# Designing a minibinder for an MpsC domain

The binder covers a mostly helical surface, where leucines and tyrosines lie among acidic side chains and short loops. This surface belongs to the Na+-translocating membrane potential-generating system MpsC domain-containing protein from Bacillota, and the sequence shown may be just one domain of it.

Target sequence: MSEADFEYQEKIRRLAVKIVKHYRGKGPENVKVKLDNESQITIEIKGILSSLSEILLKEGAADLVTEYWKVLKPYLERGFMEEMIETVGCRFSYSWRLCDLNHEGRSVIIQLNKSV

Starting binder, a helical design of 81 residues: SLEKALEEAESSLSSSSKYSKLELLMFYFYVSYKEKIAELLEEAKKYSPDDPEYKEIMKKVEEVKSSIASSFSEELEKILQ

A model of the two together, with the target as the first chain:
Amino acid sequence: MSEADFEYQEKIRRLAVKIVKHYRGKGPENVKVKLDNESQITIEIKGILSSLSEILLKEGAADLVTEYWKVLKPYLERGFMEEMIETVGCRFSYSWRLCDLNHEGRSVIIQLNKSV
Amino acid sequence: SLEKALEEAESSLSSSSKYSKLELLMFYFYVSYKEKIAELLEEAKKYSPDDPEYKEIMKKVEEVKSSIASSFSEELEKILQ
């Protein structure tokens, strides 16, 4: 992996940390950035849920947390992508996938594809 | 711990994004959710799980969960629009 690729990866990782801190009030548990190829980037964020949301899941109110995410997700996606364009200087199409709210630490997988 | 998480969310309102306010809304719907479900579960205790009355109450529990979640979703959309 080149020095430029490492710096690019780190820029994206720091942005993901920044967005989670803004939303959650503290940093995520883990952020992994993979440069899959020249046009595709995968970001995995563990620990994206707030303390309140995590407590509500434990209290058996997962459907409220799910509805919160379902409504909020497009707004967070737009905010993240605006920061990505400003930070890295290119546009992406994207997909977000919330992995398993009830298993494995409440991860979000973001797949970014560069726009031509 | 819930009380502490709520205090953290409330204290962030003055310095926070609108997302903290939306989480407080989620908490207020959760209180309604928990109170209503608890009332129905107390009523269900009067019956055996095999009784038609017990089964009807448990059906209402699921209906209440769905109804409150839908109302929350509607309020969130109004705020975010």

All structures and binding effects here come from calculation, not experiment. Each round mutates the running best, initially the starting binder, and is compared with it. Target residues are labelled as such; all others are the binder's.

## The central helix and the N-terminus

Round 1. S1 grazes target I55, Y19 contacts target Y23, Y68, L72 and L76, and Y30 lies against target L56 and A61 while hydrogen-bonding to target E59. What do S1M, Y19L and Y30I do?

Result: Predicted binding is weaker. The variant cannot be placed reliably, so lost aromatic packing is only a possible cause.

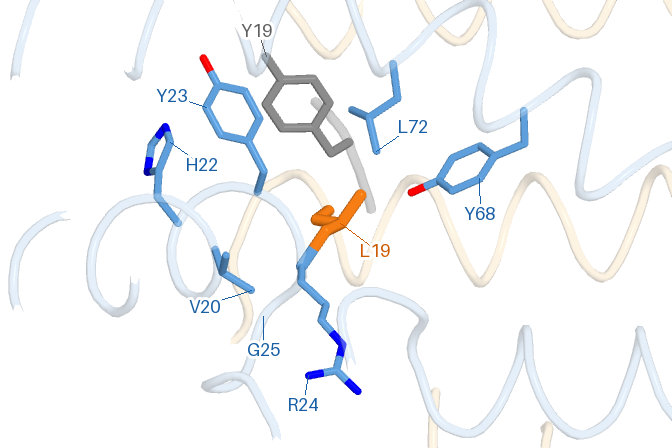
Y19L near target Y23, Y68 and L72, with the old side chain gray, the new one orange and target residues blue. Here and below, any dashes link polar atoms that lie close in one sampled model; the discussion ignores those that don't recur across predictions.

Round 2. S17 brushes target H22, L22 rests on target Y68, and Y30 bonds to target E59. How do S17L, L22W and Y30E fare?

Result: The variant scores below the running best. Its placement is uncertain, though a glutamate beside target E59 could be repelled.

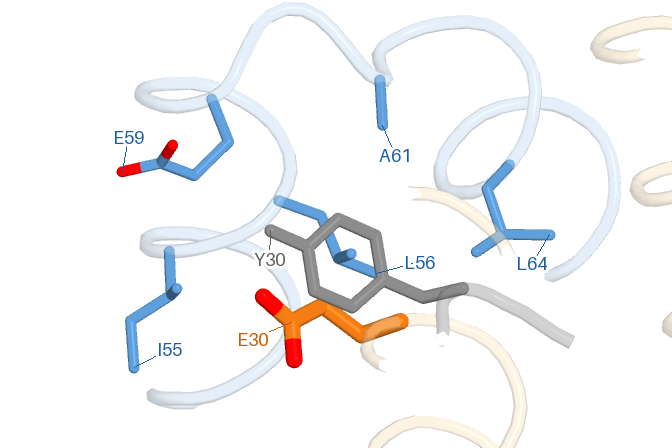
Y30E beside target L56, E59 and A61.

Round 3. Does S1L alone matter, given that the serine only skims target I55?

Result: Predicted binding is about the same, and the mutation is not kept. Leucine packs against target I55, but a contact at the chain's end may be worth little.

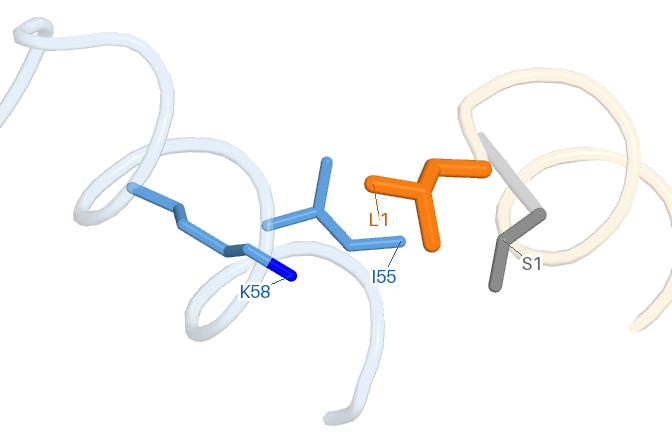
S1L with target I55 and K58.

Round 4. L2 has no lasting target contact, Y19 sits against target Y23, L72 and L76, and S73 hydrogen-bonds to target E67. What follows from L2F, Y19H and S73R?

Result: Little changes, and the running best stands. F2 stays free, while H19 contacts target R24 and bonds to the backbone of target Y23. R73 forms a salt bridge with target E67 but approaches the like charge of target K70. M26 leaves target L64 and Y30 loses its hydrogen bond, so gains and losses may cancel.

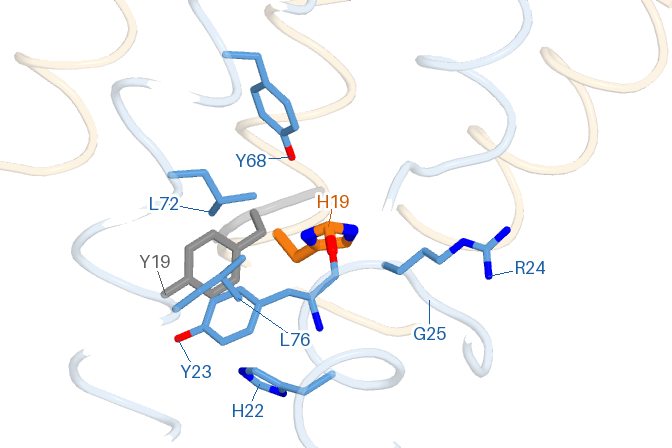
Y19H among target Y23, R24 and L72.

## Along the target's helices

Round 5. L22 touches target Y68, F27 meets target L52, and S73 bonds to target E67. What is the effect of L22F, F27M and S73Q?

Result: The calculation disfavors them. No dependable structure emerges to explain why.

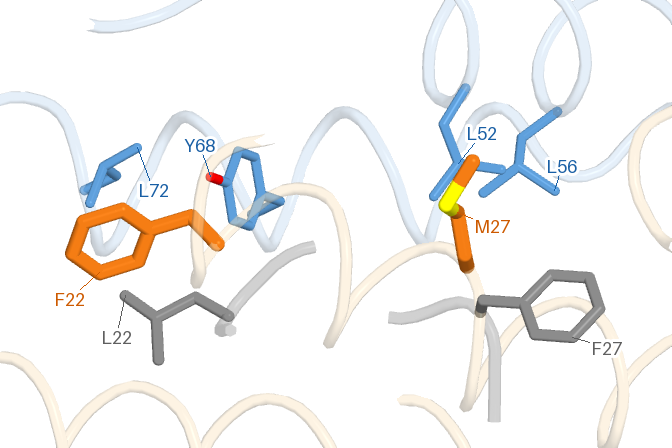
L22F and F27M, overlaid on the earlier design's pose, near target L52 and Y68.

Round 6. Y33 hydrogen-bonds to target G60 and D63, K34 makes a salt bridge with target E59, and F72 covers target L64, E67 and Y68. What happens with Y33R, K34L and F72H?

Result: There is a large predicted loss. The binding geometry is unresolved, but replacing both aromatic residues around target L64 with more polar ones may be costly.

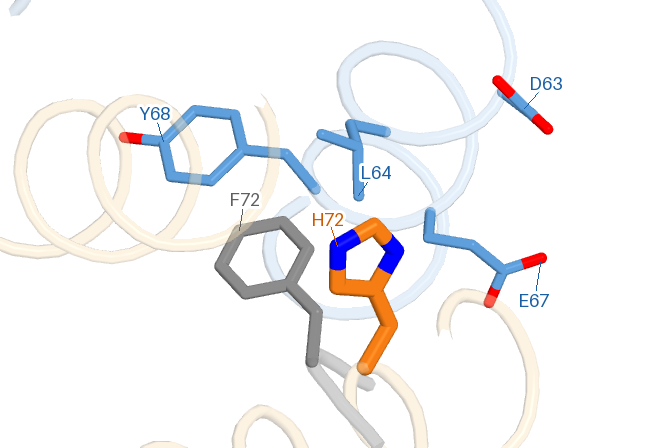
F72H, overlaid on the earlier design's pose, near target L64, E67 and Y68.

Round 7. F29 and A69 lightly touch target L64, while L80 rests on target V71 and Y75. Where do F29I, A69Y and L80Q leave the design?

Result: It scores below the running best. No trustworthy complex is predicted, though polar glutamine may suit the hydrophobic patch under position 80 poorly.

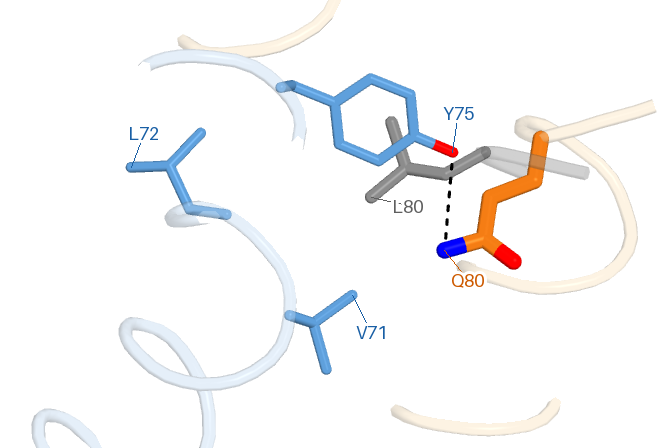
L80Q beside target V71, L72 and Y75.

Round 8. L2 lacks a steady partner, E8 grazes target S51, and A69 skims target D63, L64 and E67. How do L2W, E8Q and A69D affect the design?

Result: Predicted binding weakens. The arrangement is uncertain, but aspartate would plausibly be repelled by target D63 and E67.

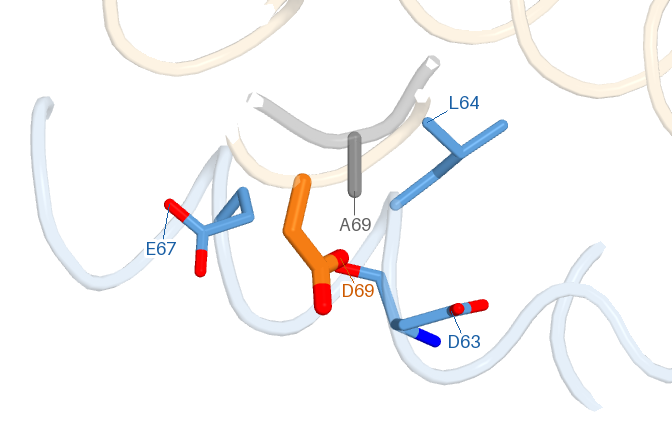
A69D, overlaid on the earlier design's pose, near target D63, L64 and E67.

## The central helix and its neighbors

Round 9. S20, in the second helix, makes no steady contact with the target. What does S20R do?

Result: Predicted binding is far stronger, and this becomes the running best. Arginine has no steady target contact either. Elsewhere, S12 meets target S51, M26 leaves target L64, and F27 leaves target L52. These shifts do not explain the gain.

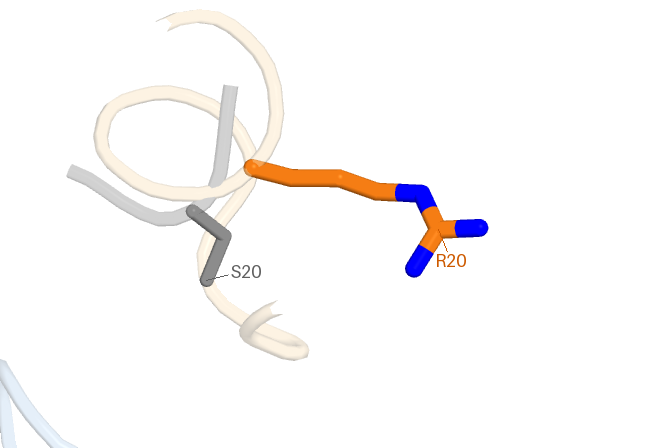
S20R, with no target residue close enough to draw.

Round 10. E23 now hydrogen-bonds to target S50 and touches target L52, K34 pairs with target E59, and A38 has no stable partner. What comes of E23D, K34I and A38R?

Result: The modelled interface deteriorates sharply. D23 keeps the glutamate's contacts, but neither I34 nor R38 engages the target. Losing the salt bridge, along with Y33's bond to the backbone of target G60, may contribute.

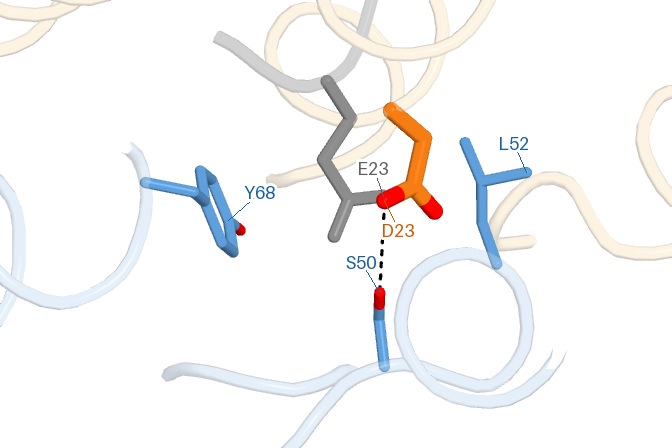
E23D with target S50, L52 and Y68.

Round 11. E23 bonds to target S50, E62 has no steady contact, and A69 lies against target D63. What if E23D comes with E62S and A69L?

Result: This is a predicted loss. D23 retains its contacts, S62 stays free, and L69 spreads across target D63, L64 and E67. However, S12 leaves target S51 and Y33 loses its bond to target G60. The shorter aspartate may shift the binder's seating, though no variant isolates it.

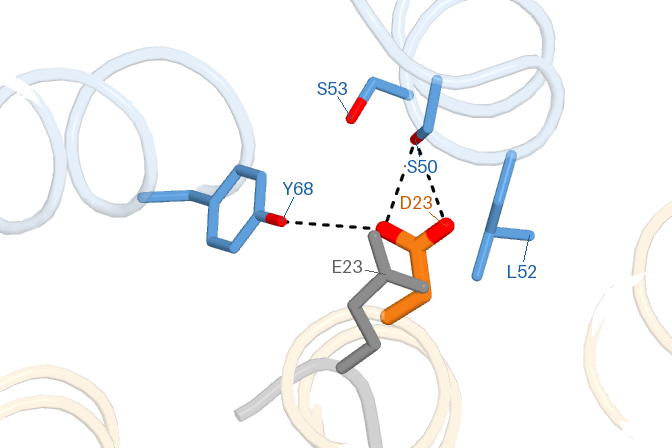
E23D near target S50, L52 and S53.

Round 12. E23 bonds to target S50, Y33 contacts target G60, A61 and L64, and A69 touches target D63. How does a design with E23I, Y33I and A69R compare?

Result: It scores far below the running best. New salt bridges join R69 to target D63 and E8 to target K26. Both isoleucines still touch the target, but their side chains cannot hydrogen-bond, which may outweigh those additions.

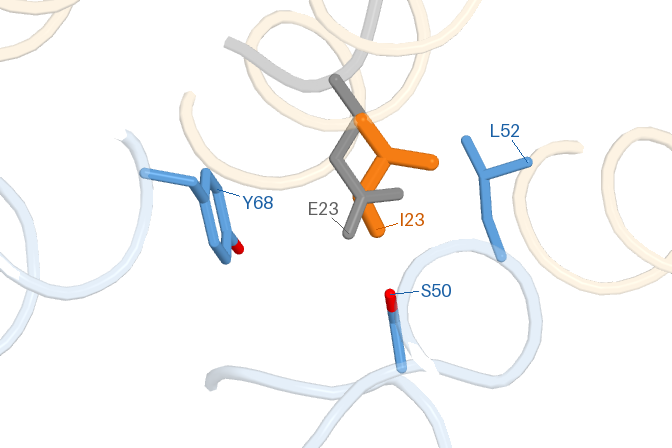
E23I beside target S50, L52 and Y68.

Round 13. E23 and Y33 bond to target S50 and G60 respectively, and the binder's L76 rests on target Y68 and V71. What do E23Y, Y33V and L76V bring?

Result: Predicted binding is much weaker. Without a reliable complex, crowding at position 23 and reduced packing from the small valines remain guesses.

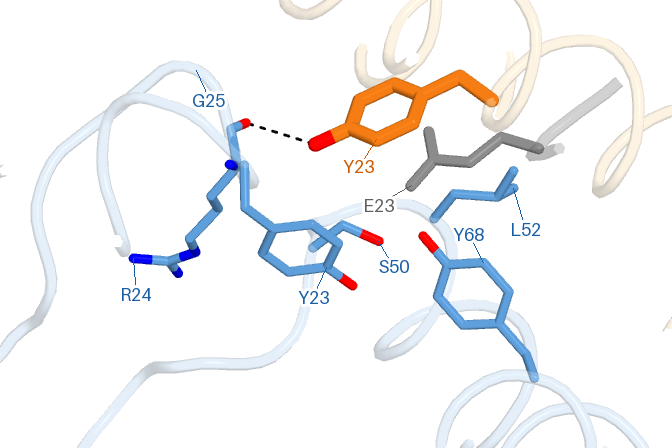
The binder's E23Y near target S50, L52 and Y68.

## The hydrophobic face and its rim

Round 14. A5 grazes target E59, S73 bonds to target E67, and L76 contacts target Y68 and V71. How do A5S, S73A and L76F perform?

Result: They are strongly disfavored by the calculation. S5 meets target I55 and F76 additionally reaches target L72, while A73 loses the hydrogen bond. E62 moves near the like charge of target D63, so the bulkier ring may be displacing the third helix.

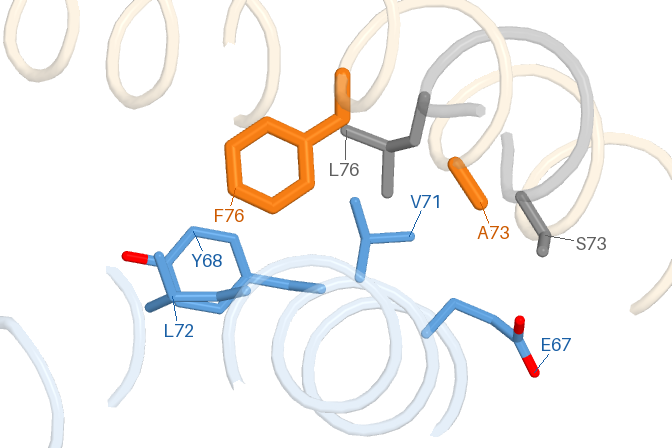
L76F and S73A with target E67, Y68, V71 and L72.

Round 15. A5 skims target E59, Y19 now touches target H22, Y23 and L72, and F72 covers target L64, E67 and Y68. What happens with A5V, Y19I and F72M?

Result: The modelled interface improves, and all three mutations join the running best. V5 packs against target I55, I19 meets target Y23 and Y75, and M72 keeps the phenylalanine's partners. A9 reaches target L52, S12 moves to target K26, and S14 bonds to the backbone of target Y23. Closer engagement of the first helix and its loop may outweigh S73's departure from target E67.

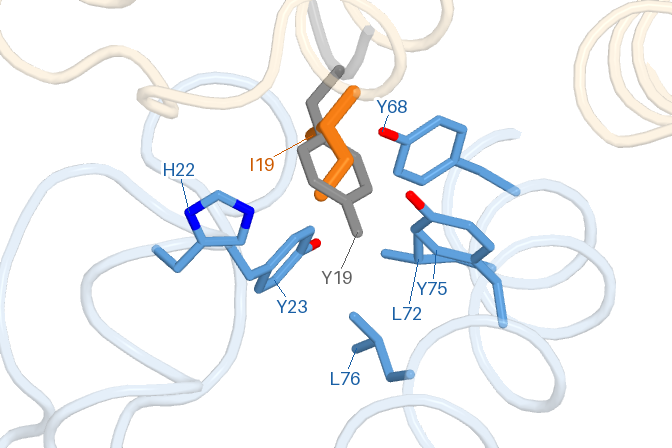
Y19I among target H22, Y23, L72 and Y75.

Round 16. M26 sits against target L52, L56 and Y68, while A38 and L41 have no lasting target contacts. What is the outcome of M26L, A38R and L41N?

Result: A predicted gain makes this the running best. L26 keeps those contacts and adds target L64, while R38 and N41 stay off the interface. Branched leucine may fill this hydrophobic site better, although its effect is not isolated.

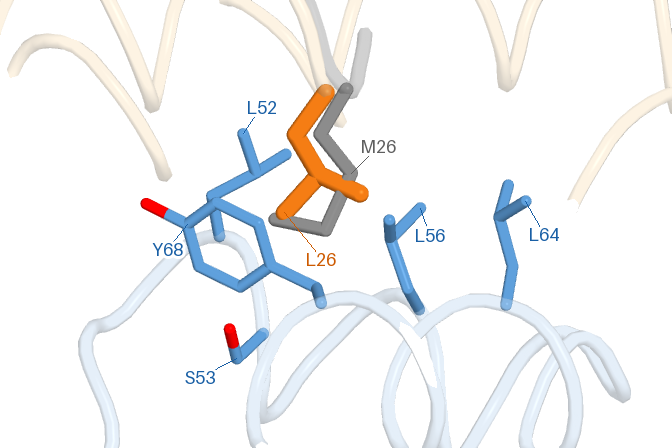
M26L among target L52, L56, L64 and Y68.

Round 17. S1 now brushes target E59, I19 touches target Y23 and Y75, and L80 rests on target V71 and Y75. What follows from S1D, I19F and L80M?

Result: The variant scores below the running best. D1 has no steady contact, F19 lies against target H22, Y23 and L72, and M80 keeps only target Y75. S15 loses its backbone bond to target H22 and L26 leaves target L64, suggesting that the new side chains disturb the surrounding fit.

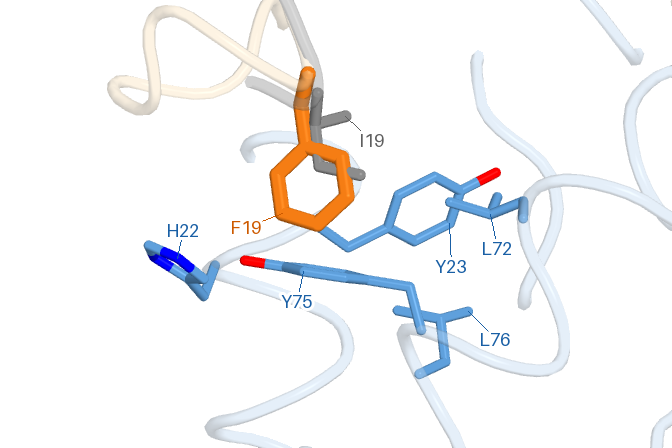
I19F near target H22, Y23, L72 and Y75.

## The whole interface

The best design comes from round 16 and carries A5V, Y19I, S20R, M26L, A38R, L41N and F72M. It scores far above the start, and its interface is predicted with confidence.

Final sequence: SLEKVLEEAESSLSSSSKIRKLELLLFYFYVSYKEKIRELNEEAKKYSPDDPEYKEIMKKVEEVKSSIASSMSEELEKILQ

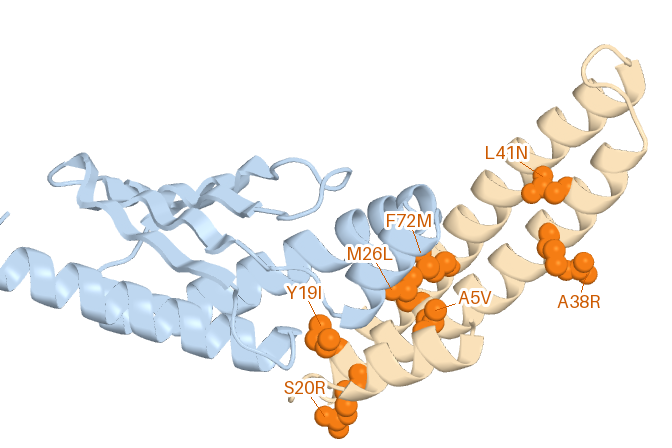
The final complex, with the target pale blue, the binder pale orange and side chains that differ from the start as orange spheres.

The predictions favor a continuous hydrophobic face. At its center, L26 covers target L52, L56, L64 and Y68, flanked by L22 and F27. M72, L76 and L80 follow the target helix from its L64 to its Y75. At the rim, compact V5 and I19 meet target I55 and Y23 respectively, and loop serines bond to the backbone of target H22 and Y23. Arginine at position 20 is the only individually demonstrated predicted gain, though contacts do not explain it.

The calculation also favors keeping side chains that both pack and hydrogen-bond: glutamate at 23 beside target S50, and tyrosines at 30 and 33 along the target stretch from L56 to L64. Every combination replacing one of these, or the leucine at 22, 76 or 80, is disfavored. Those combinations cannot assign individual blame, but they suggest avoiding new acids near target E59, D63 and E67, and avoiding the exchange of established hydrogen bonds for extra packing or salt bridges.